The target is an XRE family transcriptional regulator from Listeria; the sequence shown may be one domain of it.

Target sequence: MYVDINGLKKKISEKNKSINNVADYLGIDRSTFYRKLQNGGLTFTIREVHKIVDGIPLSKKEATEIFLCKKSLKCDKQKLVKN

Starting nanobody (VHH), numbered sequentially along the chain: QVQLQESGGGLVQPGGSLRLSCAASGSISSINLVGWYRQAPGKQREPVAISFSRGLNLYAEPVKGRFTISRDNAQNKVYLQMNSLKPEDTAVYYCWLATGTISDSSWGQGTQVTVSS

Predicted structure:
């Protein structure tokens, strides 16, 4: 399971939220939230994933794009620029 | 330590249906995330459907509207109803569950689904 971290960050910004707002909603401190983002979202608890979908909020389409992300050029943006 | 065993795969004609089952050897009532992945020959394993607790179900775009994931926590089972099957659905289908974080997961051994005329 791969998480589109850049897509998640983009949606947070589009919904006029901050990292602090989301971290508070999750019940974790800002540094912990940053570390989970840096680890590719793999250390998010399942409860945290539910809260992210509900709290930003994410539509079903947006949640699908973020949490059902294949390991592909879309989820690994560094590989999109290589030829 | 949950063990997963898939069943219900087989050969089916295009337009047909199959229902996959996944039996868990331990309780899944505390598990908040279950799903199905598939792997076609020469391709990477990809997500098909994921069921979050409280009824949120997500589907990969190629299967949306055709596949339905469900779970029975009392029987420790997860299901995938596959309708309107196409040759491109041919793959080994794996049951998957996560117990704490996204990375704390278990996989079944897989069941083959073949769609051809």
């Amino acid at each position: 399971m791969y998480v589109d971290i850049n897509g998640l960050k983009k949606k947070i910004s589009e919904k006029n939220k901050s990292i602090n707002n989301v971290a508070d909603y999750l019940g974790i401190d800002r540094s912990t939230f940053y570390r989970k983002l840096q680890n590719g979202g793999l250390t998010f608890t399942i409860r945290e994933v539910h809260k992210i979908v509900d709290g930003i909020p994410l539509s079903k389409k947006e949640a699908t794009e973020i949490f059902l992300c294949k390991k592909s050029l879309k989820c690994d943006k560094q590989k999109l620029v290589k030829n | 330590q949950v063990q997963l065993q898939e069943s219900g795969g087989g050969l089916v004609q295009p337009g047909g249906s199959l229902r996959l089952s996944c039996a868990a050897s331990g309780s899944i009532s505390s598990i908040n995330l279950v799903g199905w992945y598939r792997q076609a020959p020469g391709k990477q394993r990809e997500p098909v459907a994921i069921s979050f607790s409280r009824g949120l179900n997500l589907y990969a775009e190629p299967v949306k509207g055709r596949f339905t994931i469900s779970r029975d926590n009392a029987q420790n089972k997860v299901y995938l109803q596959m309708n309107s099957l196409k040759p491109e659905d041919t793959a080994v289908y794996y049951c998957w569950l996560a117990t704490g974080t996204i990375s704390d997961s278990s996989w079944g051994q897989g069941t083959q689904v073949t769609v051809s005329s």

All structures and effects on binding described here are computed, and none has been tested by experiment.

## Design 1: T101V

The starting nanobody is the first current lead. Its T101 sits in CDR3, where it lies against the target's T43, F44 and T45. The substitution T101V swaps the hydroxyl for a methyl group at nearly constant size.

Predicted binding is reduced, and the current lead stays. The model finds no reliable placement for the variant, so there are no new contacts to read. Since valine matches threonine in size, the lost hydroxyl may matter, although the old contacts show only packing.

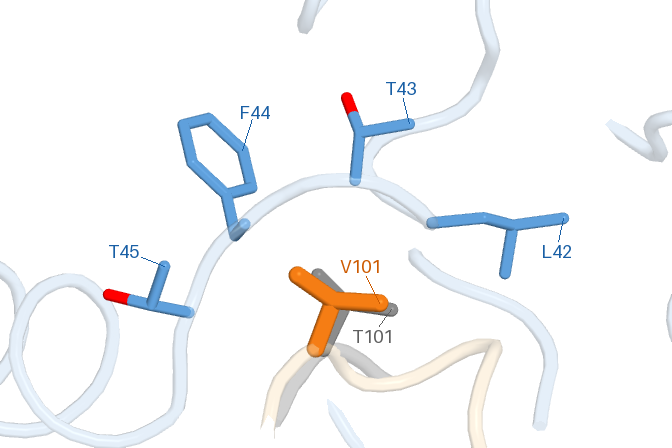
T101V in close-up, with the old side chain in gray, the new one in orange and the target's L42, T43, F44 and T45 in blue. The close-ups each come from a single predicted structure, whose polar contacts are dashed; a bond that most other predictions lack is treated as absent in the text.

## Design 2: I31T and I102V

Two substitutions come together. In CDR1, I31 has no lasting contact with the target, and I31T makes it polar. In CDR3, I102 rests on the target's M1, L42 and V49 and pairs through its backbone with L42 and F44; I102V trims the side chain slightly.

This pair is predicted to bind more tightly, and both substitutions carry forward. T31 now grazes the target's I46 and H50. V102 reaches M1, L42 and F44, but keeps backbone pairing only with F44, while the binder's A98 newly meets I46. The contacts shift rather than simply grow, so they don't fully explain the gain or say which substitution earns it.

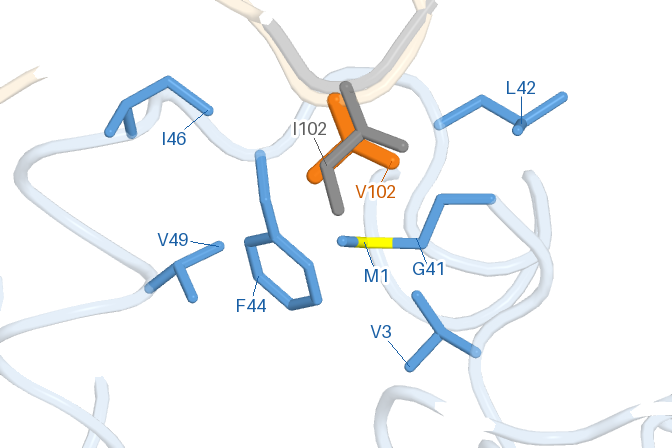
I102V in close-up, with the target's M1, V3, G41, L42, F44, I46 and V49.

## Design 3: T31N

T31, in CDR1, makes only light contact with the target's I46 and H50. T31N replaces it with another polar, uncharged residue, slightly larger and ending in an amide.

Predicted binding is essentially unchanged, so the current lead keeps T31. N31 grazes the same two residues. One small polar group probably does much the same job as another at this lightly used spot.

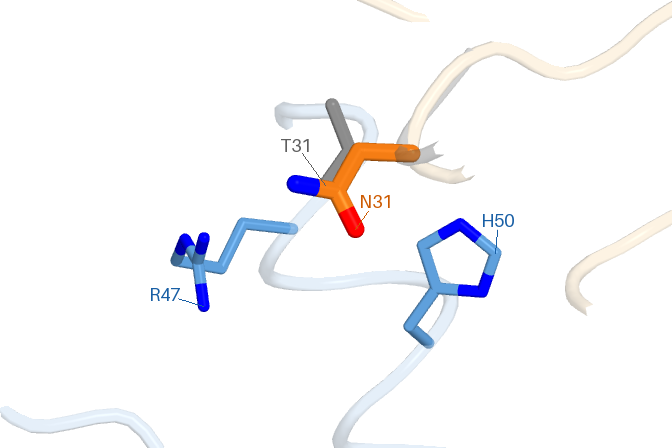
T31N in close-up, with the target's R47 and H50.

## Design 4: F52Y

F52, in CDR2, is buried against the target's V49, H50, V53 and F67. F52Y keeps the aromatic ring and adds a single hydroxyl.

The model computes this to be strongly unfavorable, and F52 stays. It no longer gives a trustworthy pose, so the fate of the ring's contacts is unknown. A likely reason is that the added polar group is poorly accommodated among the target's mostly greasy side chains.

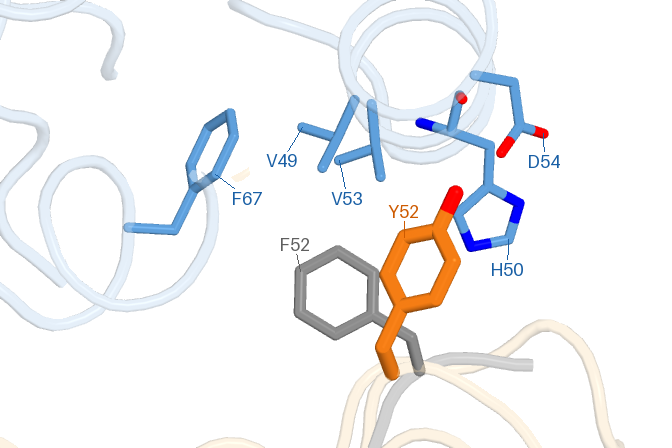
F52Y in close-up, with the target's V49, H50, V53, D54 and F67.

## Design 5: S53D and T101G

In CDR2, S53 hydrogen-bonds to the target's H50 through both its backbone and its side chain; S53D makes this residue acidic. In CDR3, T101G strips away the side chain that lies against the target's T43, F44 and T45.

Together they make the nanobody much less likely to bind, by the model, and neither is kept. No dependable pose remains for either residue. Glycine cannot supply the side-chain packing that T101 provides, which may be part of the loss, but the share due to S53D cannot be separated.

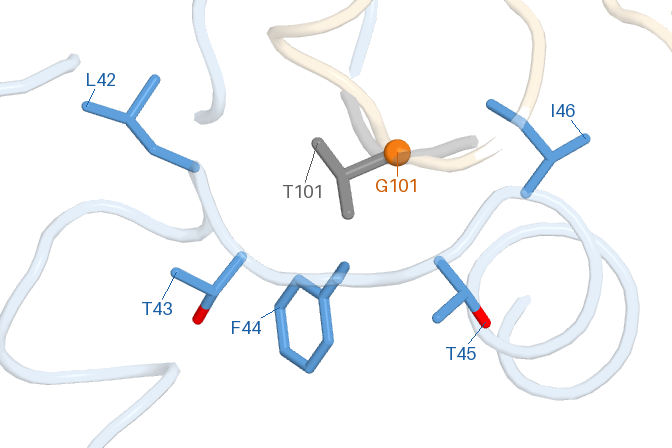
T101G in close-up, with the target's L42, T43, F44, T45 and I46.

## Design 6: N57K

N57 sits in CDR2 at the rim of the interface, just grazing the target's K60. N57K puts a longer, positively charged side chain there.

Predicted affinity decreases, and N57 is retained. K57 holds no lasting contact with the target, and the binder's A98 also loses its contact with I46. Repulsion between two lysines is a plausible reason, since the new charge arrives close to the positive K60.

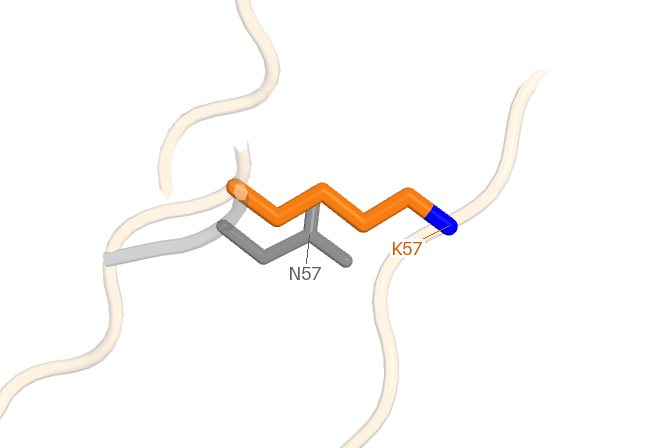
N57K in close-up; no target residue is close enough to be drawn.

## Design 7: F52H, N57Y and A98T

Three substitutions are combined. F52H replaces the ring buried against the target's V49, H50, V53 and F67 with a smaller, more polar one. N57Y puts a large aromatic residue where N57 grazes K60. In CDR3, A98T enlarges the small residue resting on I46.

The combination is predicted to bind far more weakly, and the current lead is unchanged. None of the three new residues has a confident position. The more polar ring at 52 is a reasonable suspect, given its greasy surroundings, but the design doesn't isolate it from the other two.

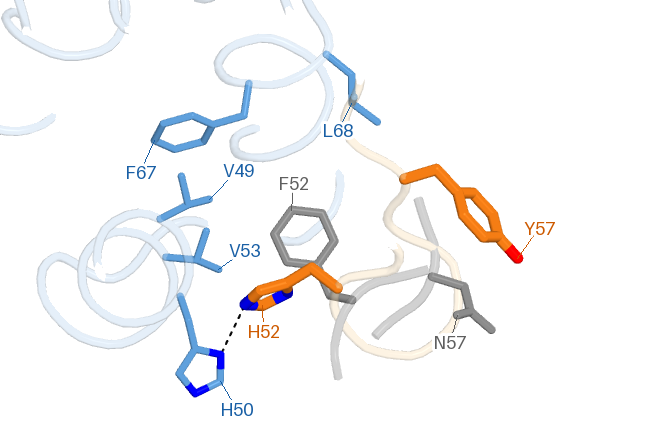
F52H and N57Y in close-up, with the target's V49, H50, V53, F67 and L68.

## Design 8: G100S and S103P

Both substitutions fall in CDR3, where the loop pairs with the target backbone to backbone. G100 pairs with I46 and S103 with L42; the S103 side chain also hydrogen-bonds to L42's backbone. G100S adds a side chain, and S103P brings in proline.

By the model, binding becomes much less likely, so G100 and S103 remain. The variant has no reliable pose. Proline lacks the backbone N–H that other residues can offer for pairing, which may disturb this strand-like contact, though G100S could contribute too.

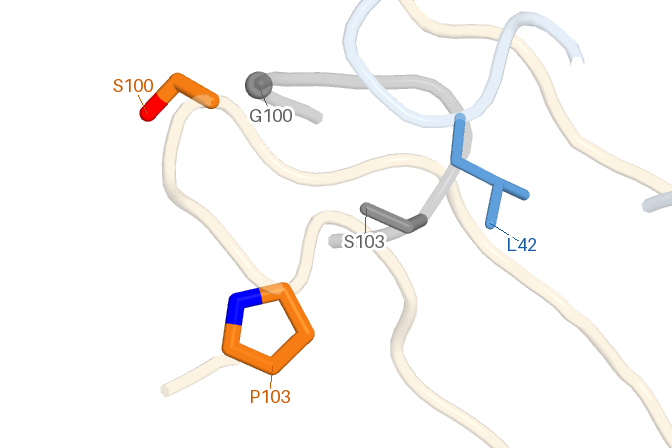
G100S and S103P in close-up, laid onto the earlier design's pose, with the target's L42.

## Design 9: Y59H

Y59, near the end of CDR2, lightly brushes the target's T64 and L68. Y59H exchanges the phenol for a smaller, more polar imidazole.

The substitution is computed to be favorable, and H59 joins the current lead. Yet H59 brushes the same two residues in the same light way, so the contacts offer no explanation for the improvement.

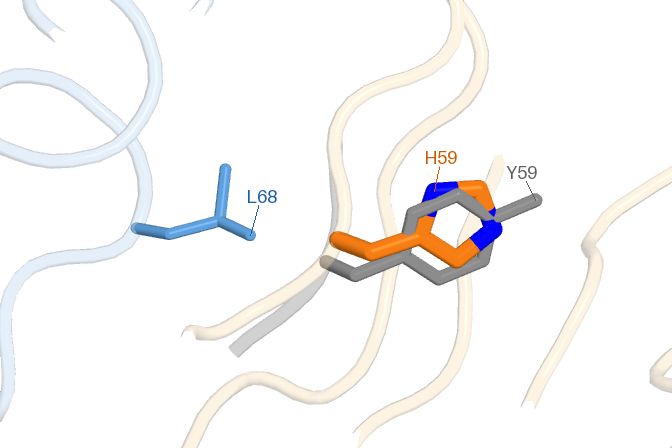
Y59H in close-up, with the target's L68.

## Design 10: L56F and S103A

In CDR2, L56 now rests on the target's K60 alone, and L56F gives it a larger, aromatic side chain. In CDR3, S103A removes the hydroxyl that bonds to L42's backbone.

Predicted affinity increases, and both substitutions are carried forward. F56 covers V53, K60 and A63. A103 gives up the side-chain hydrogen bond but keeps its backbone pairing and packing with L42. The broader greasy contact of F56 is the likelier source of the gain, although the two changes are not tested apart.

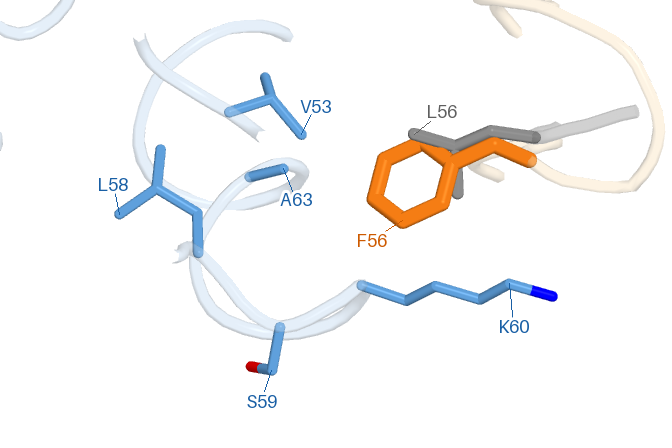
L56F in close-up, with the target's V53, L58, S59, K60 and A63.

## Design 11: H59F

H59 brushes the target's T64 and L68. H59F keeps an aromatic ring there but makes it fully nonpolar.

Predicted binding holds level, and the current lead keeps H59. F59 touches the same residues just as lightly, while F52 loses a backbone hydrogen bond to H50. The position seems too marginal for the ring's polarity to matter much.

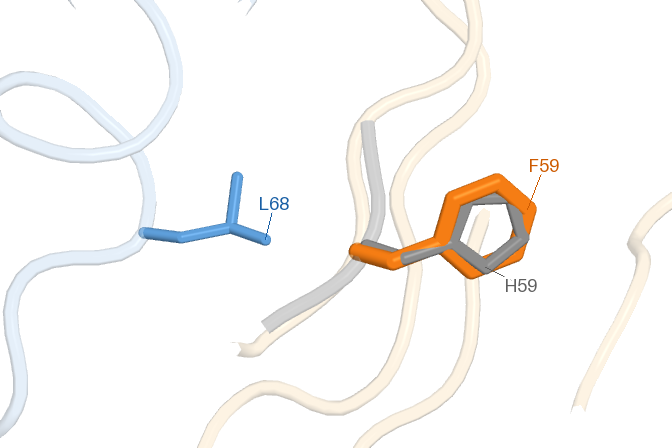
H59F in close-up, with the target's L68.

## Design 12: F56W and V102L

Two greasy residues grow larger. F56, against the target's V53, K60 and A63, becomes tryptophan. V102, which sits on M1, G41, L42 and F44 and pairs with F44's backbone, becomes leucine.

The pair is predicted to bind far more weakly, and neither substitution stays. On paper the contacts hold up: W56 adds S59, and L102 adds V49 and backbone pairing with L42, though it leaves G41. T31 loses its backbone hydrogen bond to H50. That loss looks too small to account for the drop; crowding by the added bulk is possible but not shown.

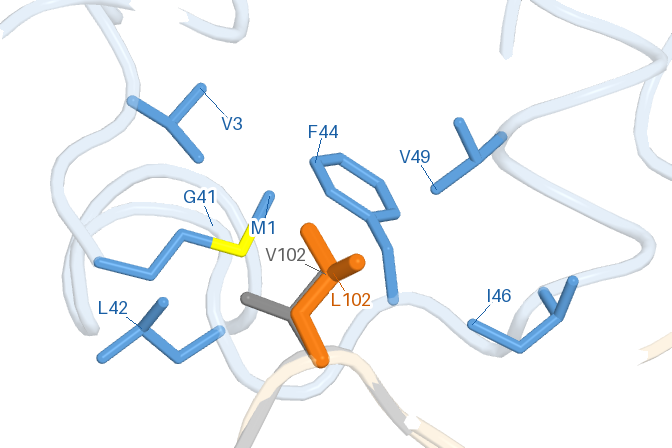
V102L in close-up, with the target's M1, V3, G41, L42, F44, I46 and V49.

## Design 13: F56L and T101S

F56L returns CDR2 to the smaller leucine, in place of the ring that covers the target's V53, K60 and A63. T101S keeps the hydroxyl of T101 but drops the methyl group that helps it lie against T43, F44 and T45.

Predicted binding is reduced, and the current lead stands. L56 meets only K60, and S101 makes just loose contact with residues 42 to 46 of the target. The binder's R54 gains a salt bridge with D54, evidently without making up the difference. Poorer packing by two smaller side chains is the probable reason.

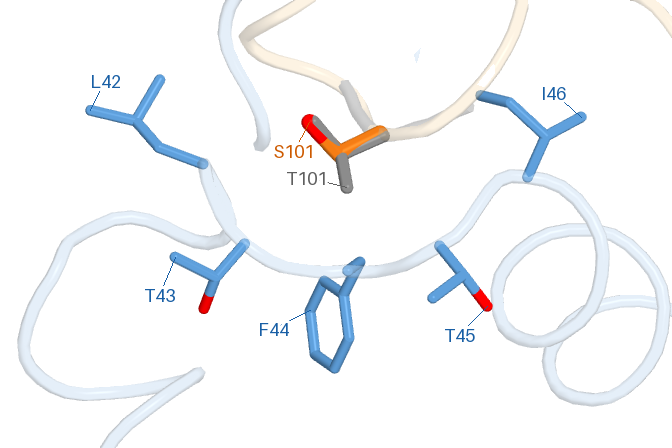
T101S in close-up, with the target's L42, T43, F44, T45 and I46.

## Design 14: A98W and T101Q

Both changes enlarge CDR3 side chains. A98 lies against the target's I46, and A98W replaces its methyl group with a large aromatic system. T101Q puts a longer, polar chain beside T43, F44 and T45.

This design is much less likely to bind, by the model, and is not kept. It yields no confident placement. Both sites hold small residues in close contact with the target, so excess bulk is a sensible explanation, but the blame cannot be divided.

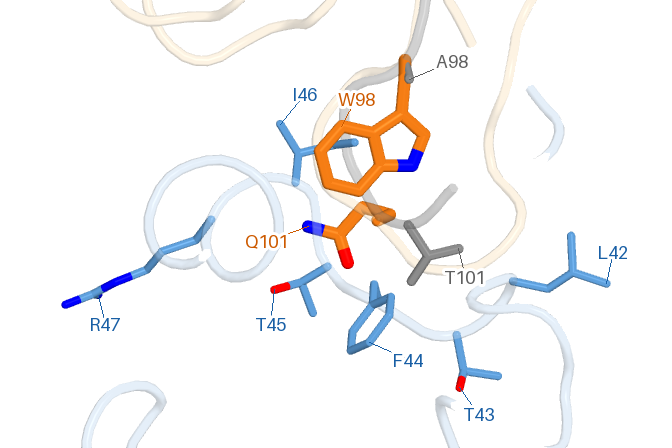
T101Q and A98W in close-up, laid onto the earlier design's pose, with the target's L42, T43, F44, T45, I46 and R47.

## Design 15: V102G

V102 rests on the target's M1, G41, L42 and F44, and its backbone pairs with F44. V102G, made alone, removes the side chain.

Predicted affinity falls sharply, so V102 stays. The model offers no dependable pose. The loss of greasy contact in the middle of this patch is the natural inference, and glycine's extra flexibility may add to it.

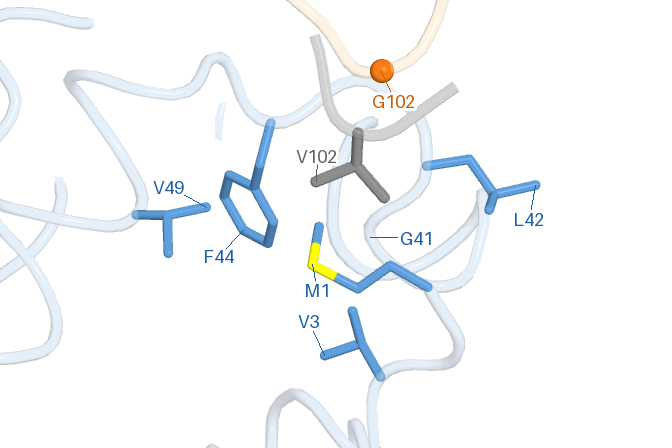
V102G in close-up, with the target's M1, V3, G41, L42, F44 and V49.

## Design 16: T31M, N32S and S53G

T31, in CDR1, hydrogen-bonds through its backbone to the target's H50; T31M gives it a long, greasy side chain. Its neighbor N32 and, in CDR2, S53 have no lasting contacts at this stage. N32S and S53G make both smaller.

The trio is predicted to bind more tightly, and all three substitutions are carried forward. M31 keeps the backbone bond and adds side-chain contact with H50. F52 also packs against H50, in place of its backbone bond there, and R54 forms a salt bridge with D54. Added contact around H50 fits the gain, but no single substitution can claim it.

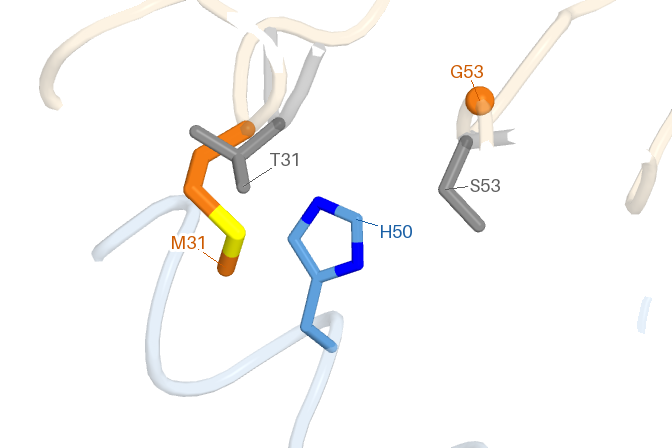
T31M and S53G in close-up, with the target's H50.

## Design 17: F56L and L58A

Two CDR2 residues shrink. F56, covering the target's V53, K60 and A63, becomes leucine, and L58, set against K60, A63 and L68, becomes alanine.

The model computes a large loss of binding, and both substitutions are dropped. L56 retains only K60, and A58 touches only T64. Contacts from L33 and F52 to H50 disappear as well, as does G55's backbone bond to K60. Losing greasy volume at two adjoining sites probably loosens this side of the interface.

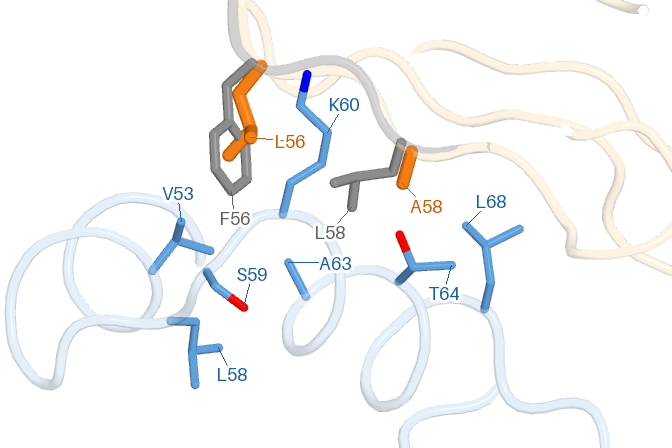
F56L and L58A in close-up, with the target's V53, L58, S59, K60, A63, T64 and L68.

The best design overall is the one reached with T31M, N32S and S53G, predicted to bind far more tightly than the starting nanobody.

Final sequence: QVQLQESGGGLVQPGGSLRLSCAASGSISSMSLVGWYRQAPGKQREPVAISFGRGFNLHAEPVKGRFTISRDNAQNKVYLQMNSLKPEDTAVYYCWLATGTVADSSWGQGTQVTVSS

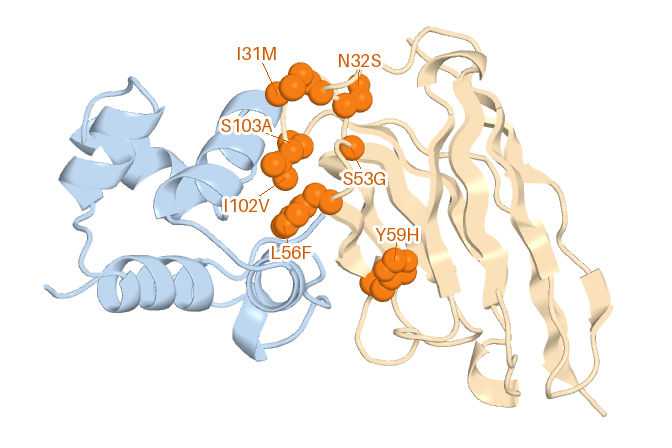
The whole final complex, with the target in pale blue, the binder in pale orange and the side chains that differ from the start as orange spheres.

## What this target wants from a binder

The predictions favor a greasy CDR2 face. Position 52 calls for phenylalanine against V49, H50, V53 and F67; adding a hydroxyl alone is costly. Position 56 appears to prefer phenylalanine over leucine or tryptophan, and 58 a full-sized leucine, though those comparisons always involve paired changes. Near K60, position 57 should avoid positive charge.

In CDR3, position 102 needs a greasy side chain: glycine fails alone, and valine looks the best size. Threonine suits 101, where valine alone is worse. Small residues look safest at 98 and 100, and proline is a risk at 103, where backbone pairing with L42 persists.

At the edges, 59 tolerates different aromatic rings, and methionine at 31 may help by covering H50. The framework's E46, never varied, forms a salt bridge with K70 that seems worth keeping.